# Mutating a minibinder against a DUF4252 protein

The target is a DUF4252 domain-containing protein from a Clostridiaceae bacterium.

Target sequence: MKTTWTRVISGILLMSLIFSASACQREHSSDEDDNDQVVEPIDFDDFVDIMDDLGYGMYKNYAGENVDEAYYAYSEDYKYVVMVEYYDEKSDAKDEINDMIKELDEAKRDEDFEGSIKKSGKGNYKKIVVNGEFEDYVDNFYGEMYVVIIRSDEMILMVFAQDTGKSYIKEVDKVVEELGY

Starting binder sequence: NGNRVYTIPEMYEKLMAALEEALRKAAETTSPEEKKENRKLADFLIRFIIVLLGFGGMSEEGRAEKAAELFAQ

The predicted pose of the binder on its target:
């Protein structure tokens, strides 16, 4: 009885960590003065227009200490979720996505997650594609999940579905592409 | 009115309505596949409703009680 609710609460807390984990103060970060092309964060007004055109309903979320603004968007059938956070500083978003990577890698190493975690991007940009299944009643996650996580400067964007079926992957990938990533 | 961005309470009401609809479809259908899909959607919605309540300031204990209520449906 209470064990089941402890697992549910742990899953809820981890989801909160993904979007509102406390970030360190601005760390030493090597921002090289490089002329390479930069992937820019989507402007919020453009984000709203794209979500509206795709038929997603949006709400403004609570913004944590290091987060300037946070939003969720849900598809009309509630099968897909988009989350976007604009952090106070680029280093805050960088620290957050590195923490997410660490947690995902630990989950796979510990056999709490079975599937793929693909990472790409460089400089101001990171893209993570998670495709697999978390063990049932794992403290942090459970079940099938297809997730694309994007960092661009101070922005972290996440698009996901609680299913790894082909149609779910296709819709998540389509939303990511419509947002410019 | 064309409000494109909802508040947390507004989104809570929409998620609760979606949960009721998923549970109703699961109860009414004769298709095992549709039943399974709607039960899965209900579980997904419950988890996000609980996350939303946490962002709205509900305590860990309050969220546990609400989760028990929703999963009992």
């Amino acid at each position: 009885m209470k064990t089941t609710w402890t697992r549910v609460i742990s899953g809820i807390l981890l989801m909160s960590l993904i979007f509102s984990a406390s970030a360190c103060q601005r760390e030493h970060s090597s921002d090289e003065d490089d002329n390479d092309q930069v992937v820019e964060p989507i402007d919020f007004d453009d984000f709203v227009d794209i979500m509206d055109d795709l038929g997603y309903g949006m709400y403004k979320n609570y913004a944590g200490e290091n987060v300037d603004e946070a939003y969720y968007a849900y598809s009309e059938d509630y099968k897909y979720v988009v989350m976007v956070e604009y952090y106070d500083e680029k280093s805050d978003a960088k620290d957050e996505i590195n923490d997410m990577i660490k947690e995902l890698d630990e989950a796979k190493r510990d056999e709490d997650f079975e599937g793929s975690i693909k990472k790409s991007g460089k400089g101001n940009y990171k893209k993570i594609v998670v495709n697999g299944e978390f063990e049932d009643y794992v403290d942090n996650f459970y079940g099938e999940m297809y997730v694309v996580i994007i960092r661009s400067d101070e922005m972290i964007l996440m698009v996901f579905a609680q299913d790894t079926g082909k149609s779910y992957i296709k819709e998540v990938d389509k939303v990511v592409e419509e947002l410019g990533y | 009115n064309g409000n494109r961005v909802y508040t947390i309470p507004e989104m809570y009401e929409k998620l609760m309505a979606a949960l009721e609809e998923a549970l109703r479809k699961a109860a009414e259908t004769t298709s095992p596949e549709e039943k399974k899909e709607n039960r899965k959607l209900a579980d997904f919605l419950i988890r996000f409703i609980i996350v939303l309540l946490g962002f709205g300031g509900m305590s860990e204990e309050g969220r546990a009680e609400k989760a028990a209520e929703l999963f009992a449906q």

All structures and binding changes described here are computed predictions, not laboratory measurements.

## Design 1: F44M

Applied to the starting design, F44M is predicted to be binding-neutral. In the binder's second helix, Phe44 lies against target Val81, Phe160 and Gln162. The flexible methionine keeps only Gln162, so the lost hydrophobic contacts appear dispensable in this pose. Phe44 stays.

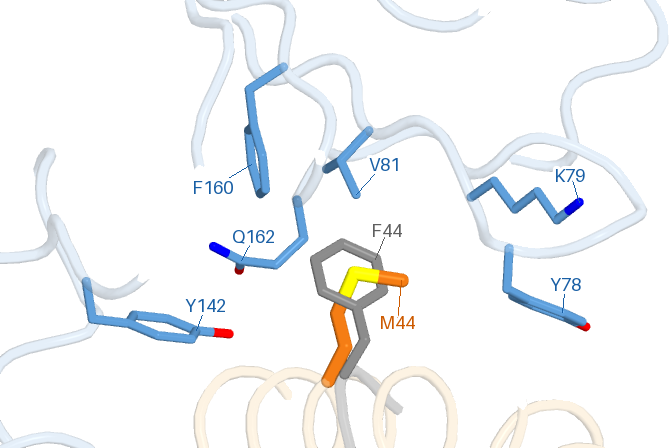
F44M near target Val81, Phe160 and Gln162, with the old side chain gray, the new one orange and target residues blue. The close-ups each come from a single predicted structure, whose polar contacts are dashed; the text follows the consensus of the predictions, so the two can differ.

## Design 2: G56A

There is reason to expect that G56A makes binding neither stronger nor weaker. Binder Gly56, in the second helix, has no lasting contact with the target, and the added methyl group only grazes target Tyr62, probably burying too little surface to matter. The mutation is not kept.

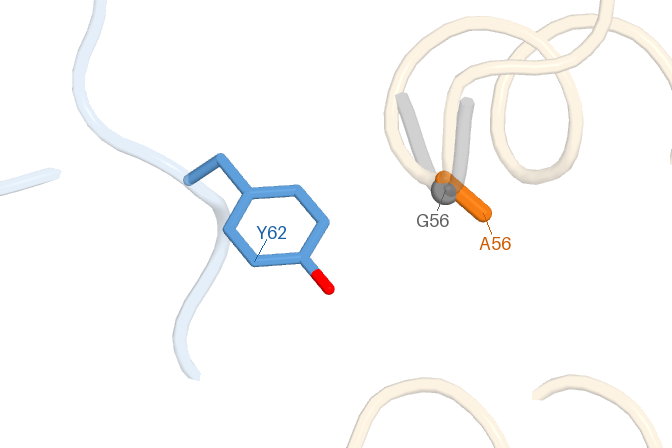
G56A beside target Tyr62.

## Design 3: M11K

The M11K variant's predicted interaction loses a great deal of strength against the best design so far. Met11, in the binder's first helix, rests against target Tyr59 and Tyr74. With lysine, the complex cannot be placed reliably. Burying a charge between these rings is a plausible cost, and Met11 stays.

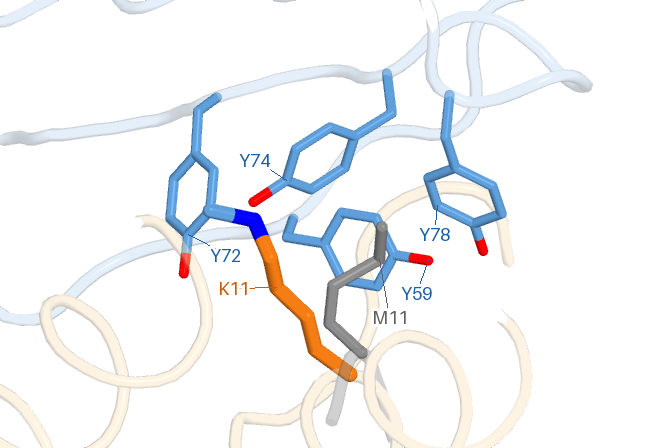
M11K among target Tyr59, Tyr72, Tyr74 and Tyr78.

## Design 4: Y6M

The Y6M variant is predicted to bind about as strongly as the best design so far. Tyr6, in the binder's opening loop, runs along target Gly57, Met58 and Tyr59. Methionine preserves these contacts and the backbone hydrogen bond to Met58, though not the one to Lys60. The ring seems inessential, but replacing it brings no gain, so Tyr6 remains.

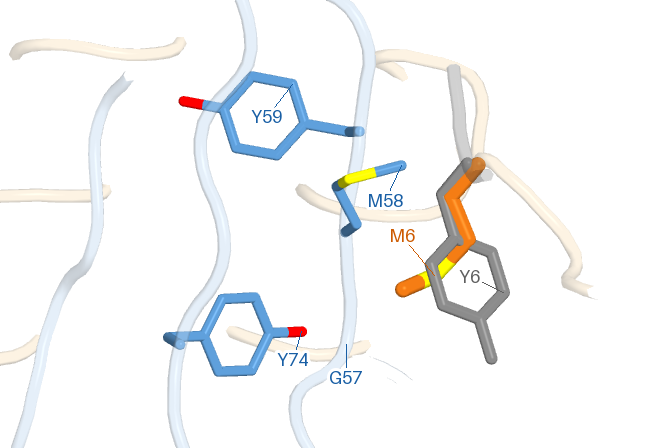
Y6M alongside target Gly57, Met58 and Tyr59.

## Design 5: F55Y/A68F

Applied to the best design so far, F55Y/A68F is binding-neutral in the prediction. At binder position 55, in the second helix, tyrosine retains phenylalanine's contacts with target Asn61 and Tyr72 and adds Tyr62. In the third helix, Ala68 touches target Trp5, whereas the bulkier Phe68 finds no stable partner. The effects may cancel or both be small, and neither mutation is kept.

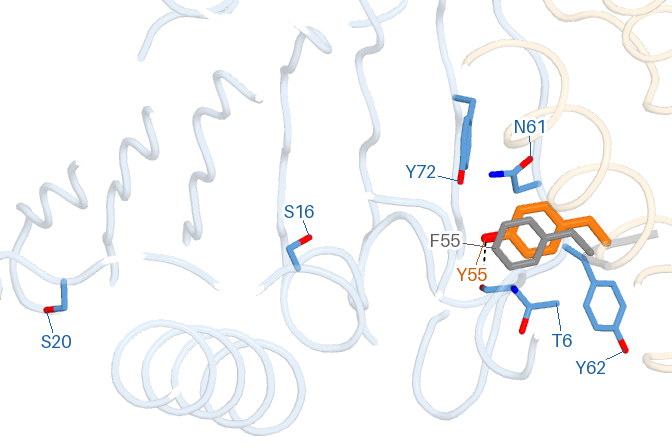
F55Y near target Asn61, Tyr62 and Tyr72.

## Design 6: V51I

V51I is expected to make binding neither stronger nor weaker. Val51, in the binder's second helix, touches target Ile12. Isoleucine, one carbon larger, also reaches target Tyr72. The site evidently has room for it but offers little reward, and Val51 stays.

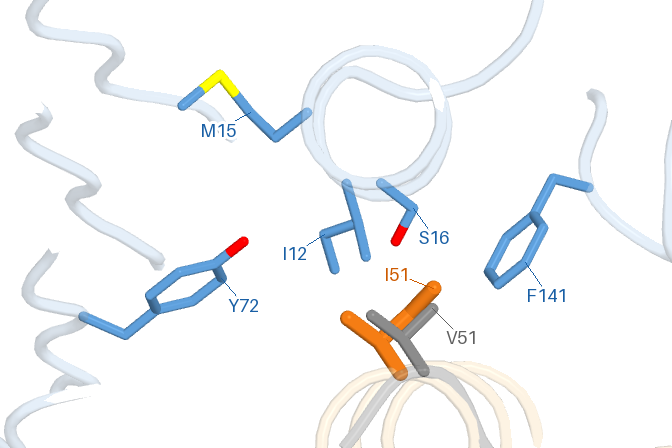
V51I near target Ile12 and Tyr72.

## Design 7: K40Y

The modelled interaction of the K40Y variant loses strength against the best design so far. Lys40, in the binder's second helix, forms a salt bridge with target Asp163 and a hydrogen bond to the backbone of target Gln162. The tyrosine variant yields no dependable arrangement of the complex. Loss of the charge pair is a likely cause, and Lys40 is retained.

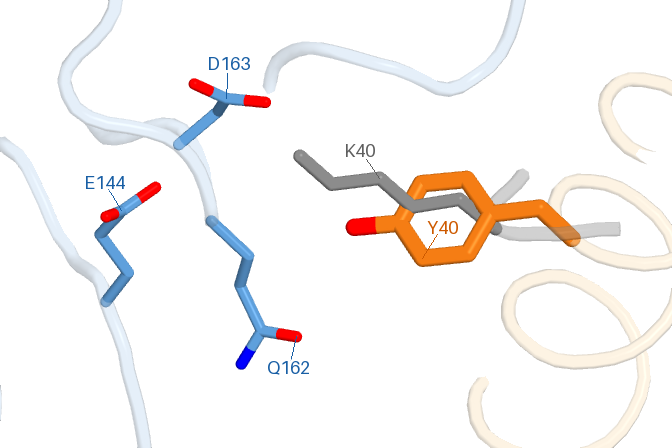
K40Y near target Glu144, Gln162 and Asp163.

## Design 8: M11Y/E60L

The M11Y/E60L variant is predicted to bind less strongly than the best design so far. It replaces binder Met11, which lies against target Tyr59 and Tyr74, and third-helix Glu60, which only brushes target Ile9. The resulting pose is too uncertain to interpret. A rigid ring may fit poorly where methionine can bend, but either mutation could be responsible, and both are dropped.

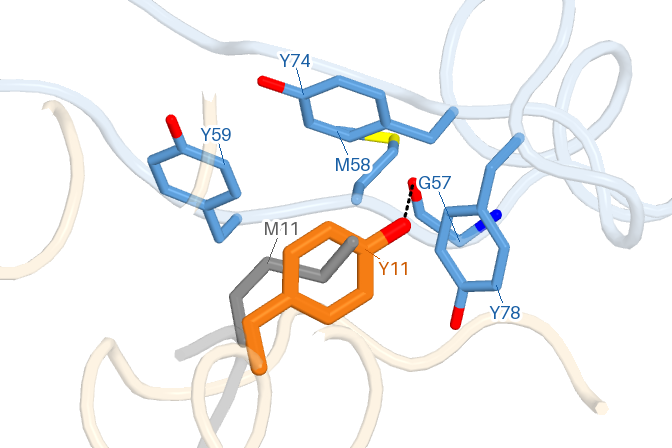
M11Y near target Tyr59, Tyr74 and Tyr78.

## Design 9: L52M

Applied to the best design so far, L52M is predicted to favor binding. Leucine and methionine at this second-helix position both contact target Tyr59. Nearby, binder Arg4 gains a backbone hydrogen bond to target Met58, while binder Val5 and Tyr6 lose some contacts. An unbranched, sulfur-containing side chain may settle better against the ring, although the contacts alone do not explain the gain. L52M is carried forward.

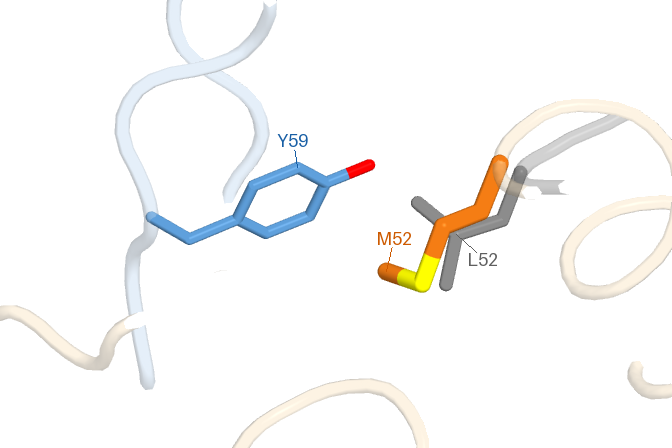
L52M against target Tyr59.

## Design 10: K40Y with Met52 in place

There is reason to expect that K40Y makes binding weaker in this background too. Tyr40 touches target Gln162 and hydrogen-bonds to its backbone, but the salt bridge from lysine to target Asp163 is gone, as is binder Arg4's backbone bond to target Met58. A neutral hydrogen bond appears to be a poor substitute for the charge pair, so Lys40 stays.

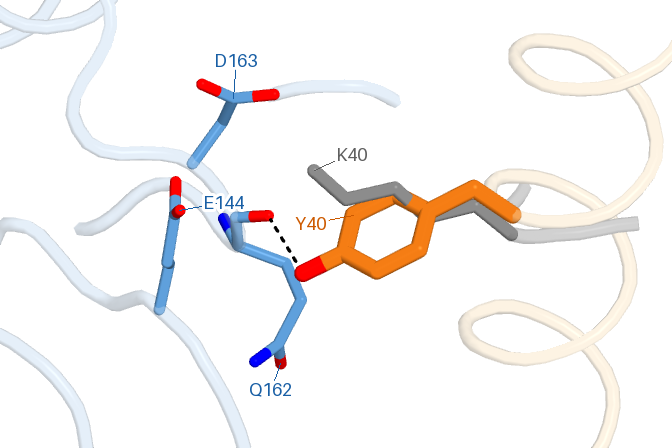
K40Y beside target Glu144, Gln162 and Asp163.

## Design 11: I8L/F55V

The I8L/F55V variant's computed interaction loses strength against the best design so far. Ile8, in the binder's first helix, touches target Tyr59 and Tyr62, but leucine, branched farther from the backbone, keeps only Tyr59. Val55 retains the contacts Phe55 now makes with target Asn61 and Tyr62, using a smaller side chain. Either change could loosen the fit, and neither is kept.

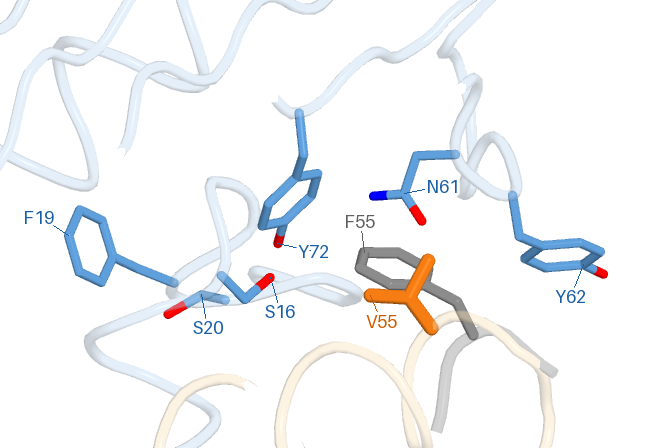
F55V near target Asn61, Tyr62 and Tyr72.

## Design 12: V5I/F55S

The V5I/F55S variant is predicted to bind more strongly than the best design so far. In the binder's opening loop, Val5 touches target Met58, and the larger isoleucine adds target Phe44 and Tyr59. Ser55 stays against target Tyr62 and hydrogen-bonds to target Asn61, which phenylalanine's side chain cannot do. The binder also repositions, bringing its own Phe44 against target Tyr78 and Tyr80. The gain cannot be assigned to either mutation alone, and both are carried forward.

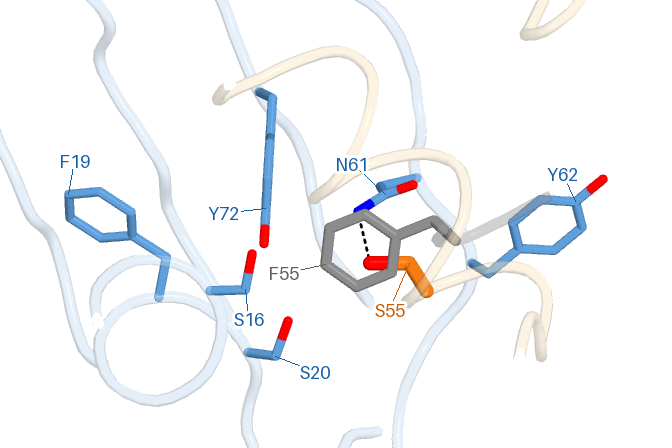
F55S near target Asn61 and Tyr62.

## Design 13: R47L

Applied to the best design so far, R47L favors binding in the prediction. Arg47, in the binder's second helix, touches target Ile12 and hydrogen-bonds to target Gln162. Leucine instead meets target Tyr137 and Met145, which suit a nonpolar side chain. The pose moves again: binder Lys40 gains a salt bridge to target Glu144, and the backbones of binder Leu41 and Arg4 hydrogen-bond to target Gln162 and Met58, respectively. Both the hydrophobic fit and this reseating may contribute. R47L is carried forward.

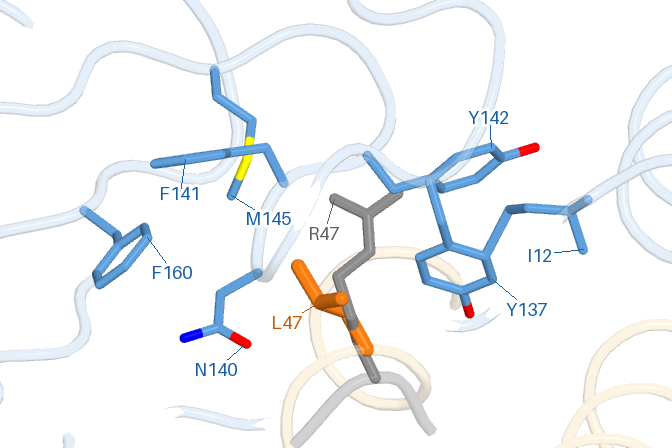
R47L near target Ile12, Tyr137 and Met145.

## Design 14: F44M with Ile5, Leu47, Met52 and Ser55 in place

F44M is now expected to make binding weaker. Binder Phe44 has come to sit among target Lys79, Tyr80, Val81, Met145, Phe160, Ala161 and Gln162. Methionine keeps only Lys79 and Gln162, and the binder shifts, losing the salt bridge and backbone bonds gained with R47L. The same mutation is neutral in design 1, which suggests that the ring matters more once it is this enclosed. Phe44 stays.

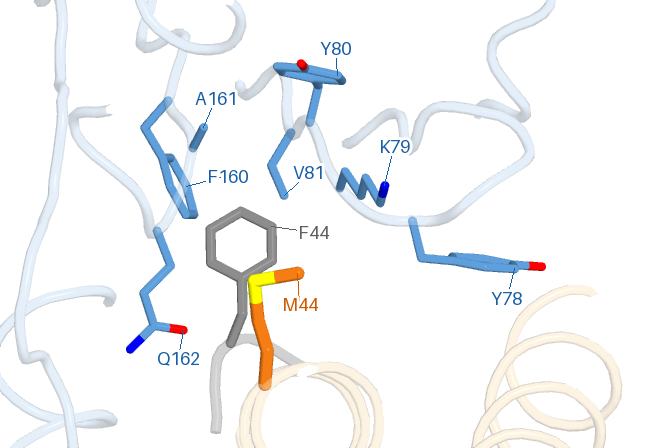
F44M among target Lys79, Tyr80, Val81, Phe160 and Gln162.

## Design 15: A64Y

The A64Y variant's predicted interaction keeps about the strength of the best design so far. Ala64, in the binder's third helix, makes no persistent target contact, while tyrosine reaches target Ile9 and Leu13. However, binder Lys40 loses its salt bridge to target Glu144 and binder Phe71 leaves target Trp5, perhaps offsetting the added surface. The mutation is not kept.

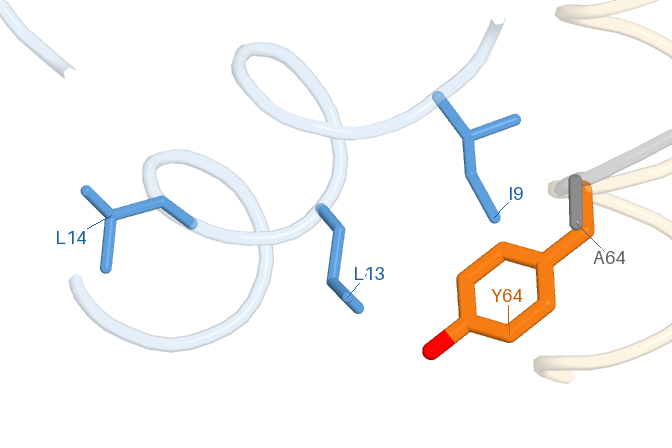
A64Y near target Ile9, Leu13 and Leu14.

## The final design

The best design overall is design 13, carrying V5I/R47L/L52M/F55S. It is predicted to bind far more strongly than the starting design, with a confidently modelled interface.

Final binder sequence: NGNRIYTIPEMYEKLMAALEEALRKAAETTSPEEKKENRKLADFLILFIIVMLGSGGMSEEGRAEKAAELFAQ

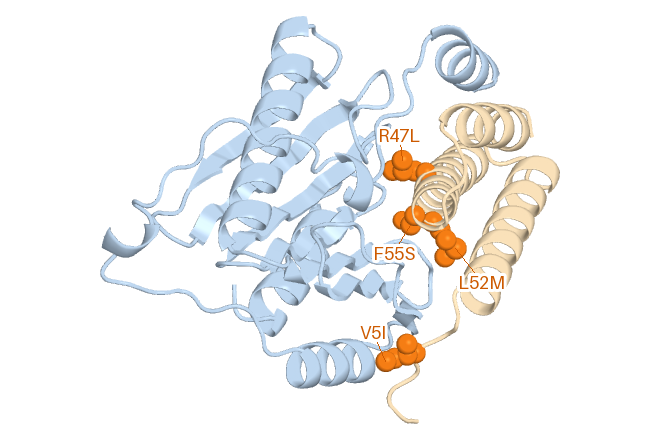
The final complex, with the target pale blue, the binder pale orange and the side chains that differ from the start as orange spheres.

## What this target wants from a binder

The predictions favor hydrophobic side chains against the target's tyrosine-rich surface. Binder Met11 lies against target Tyr59 and Tyr74, Met52 against Tyr59, and Phe48 against Tyr74, Val81, Met83 and Phe160, although position 48 was never varied. The final pose favors an aromatic ring at binder position 44, near target Val81 and Phe160, and leucine over arginine at 47, facing target Tyr137 and Met145.

Polar interactions border this core. A positive charge at binder position 40 suits target Glu144 and Asp163, and the binder's opening loop pairs with the backbone of target Met58. Ile5 and Ser55, the latter hydrogen-bonded to target Asn61, are supported only as a pair.

The predictions argue against lysine at binder position 11, tyrosine at 40, methionine at 44 in the final pose, and the combinations M11Y/E60L and I8L/F55V. The larger side chains tried at 51, 56 and 64 add contacts without improving predicted binding.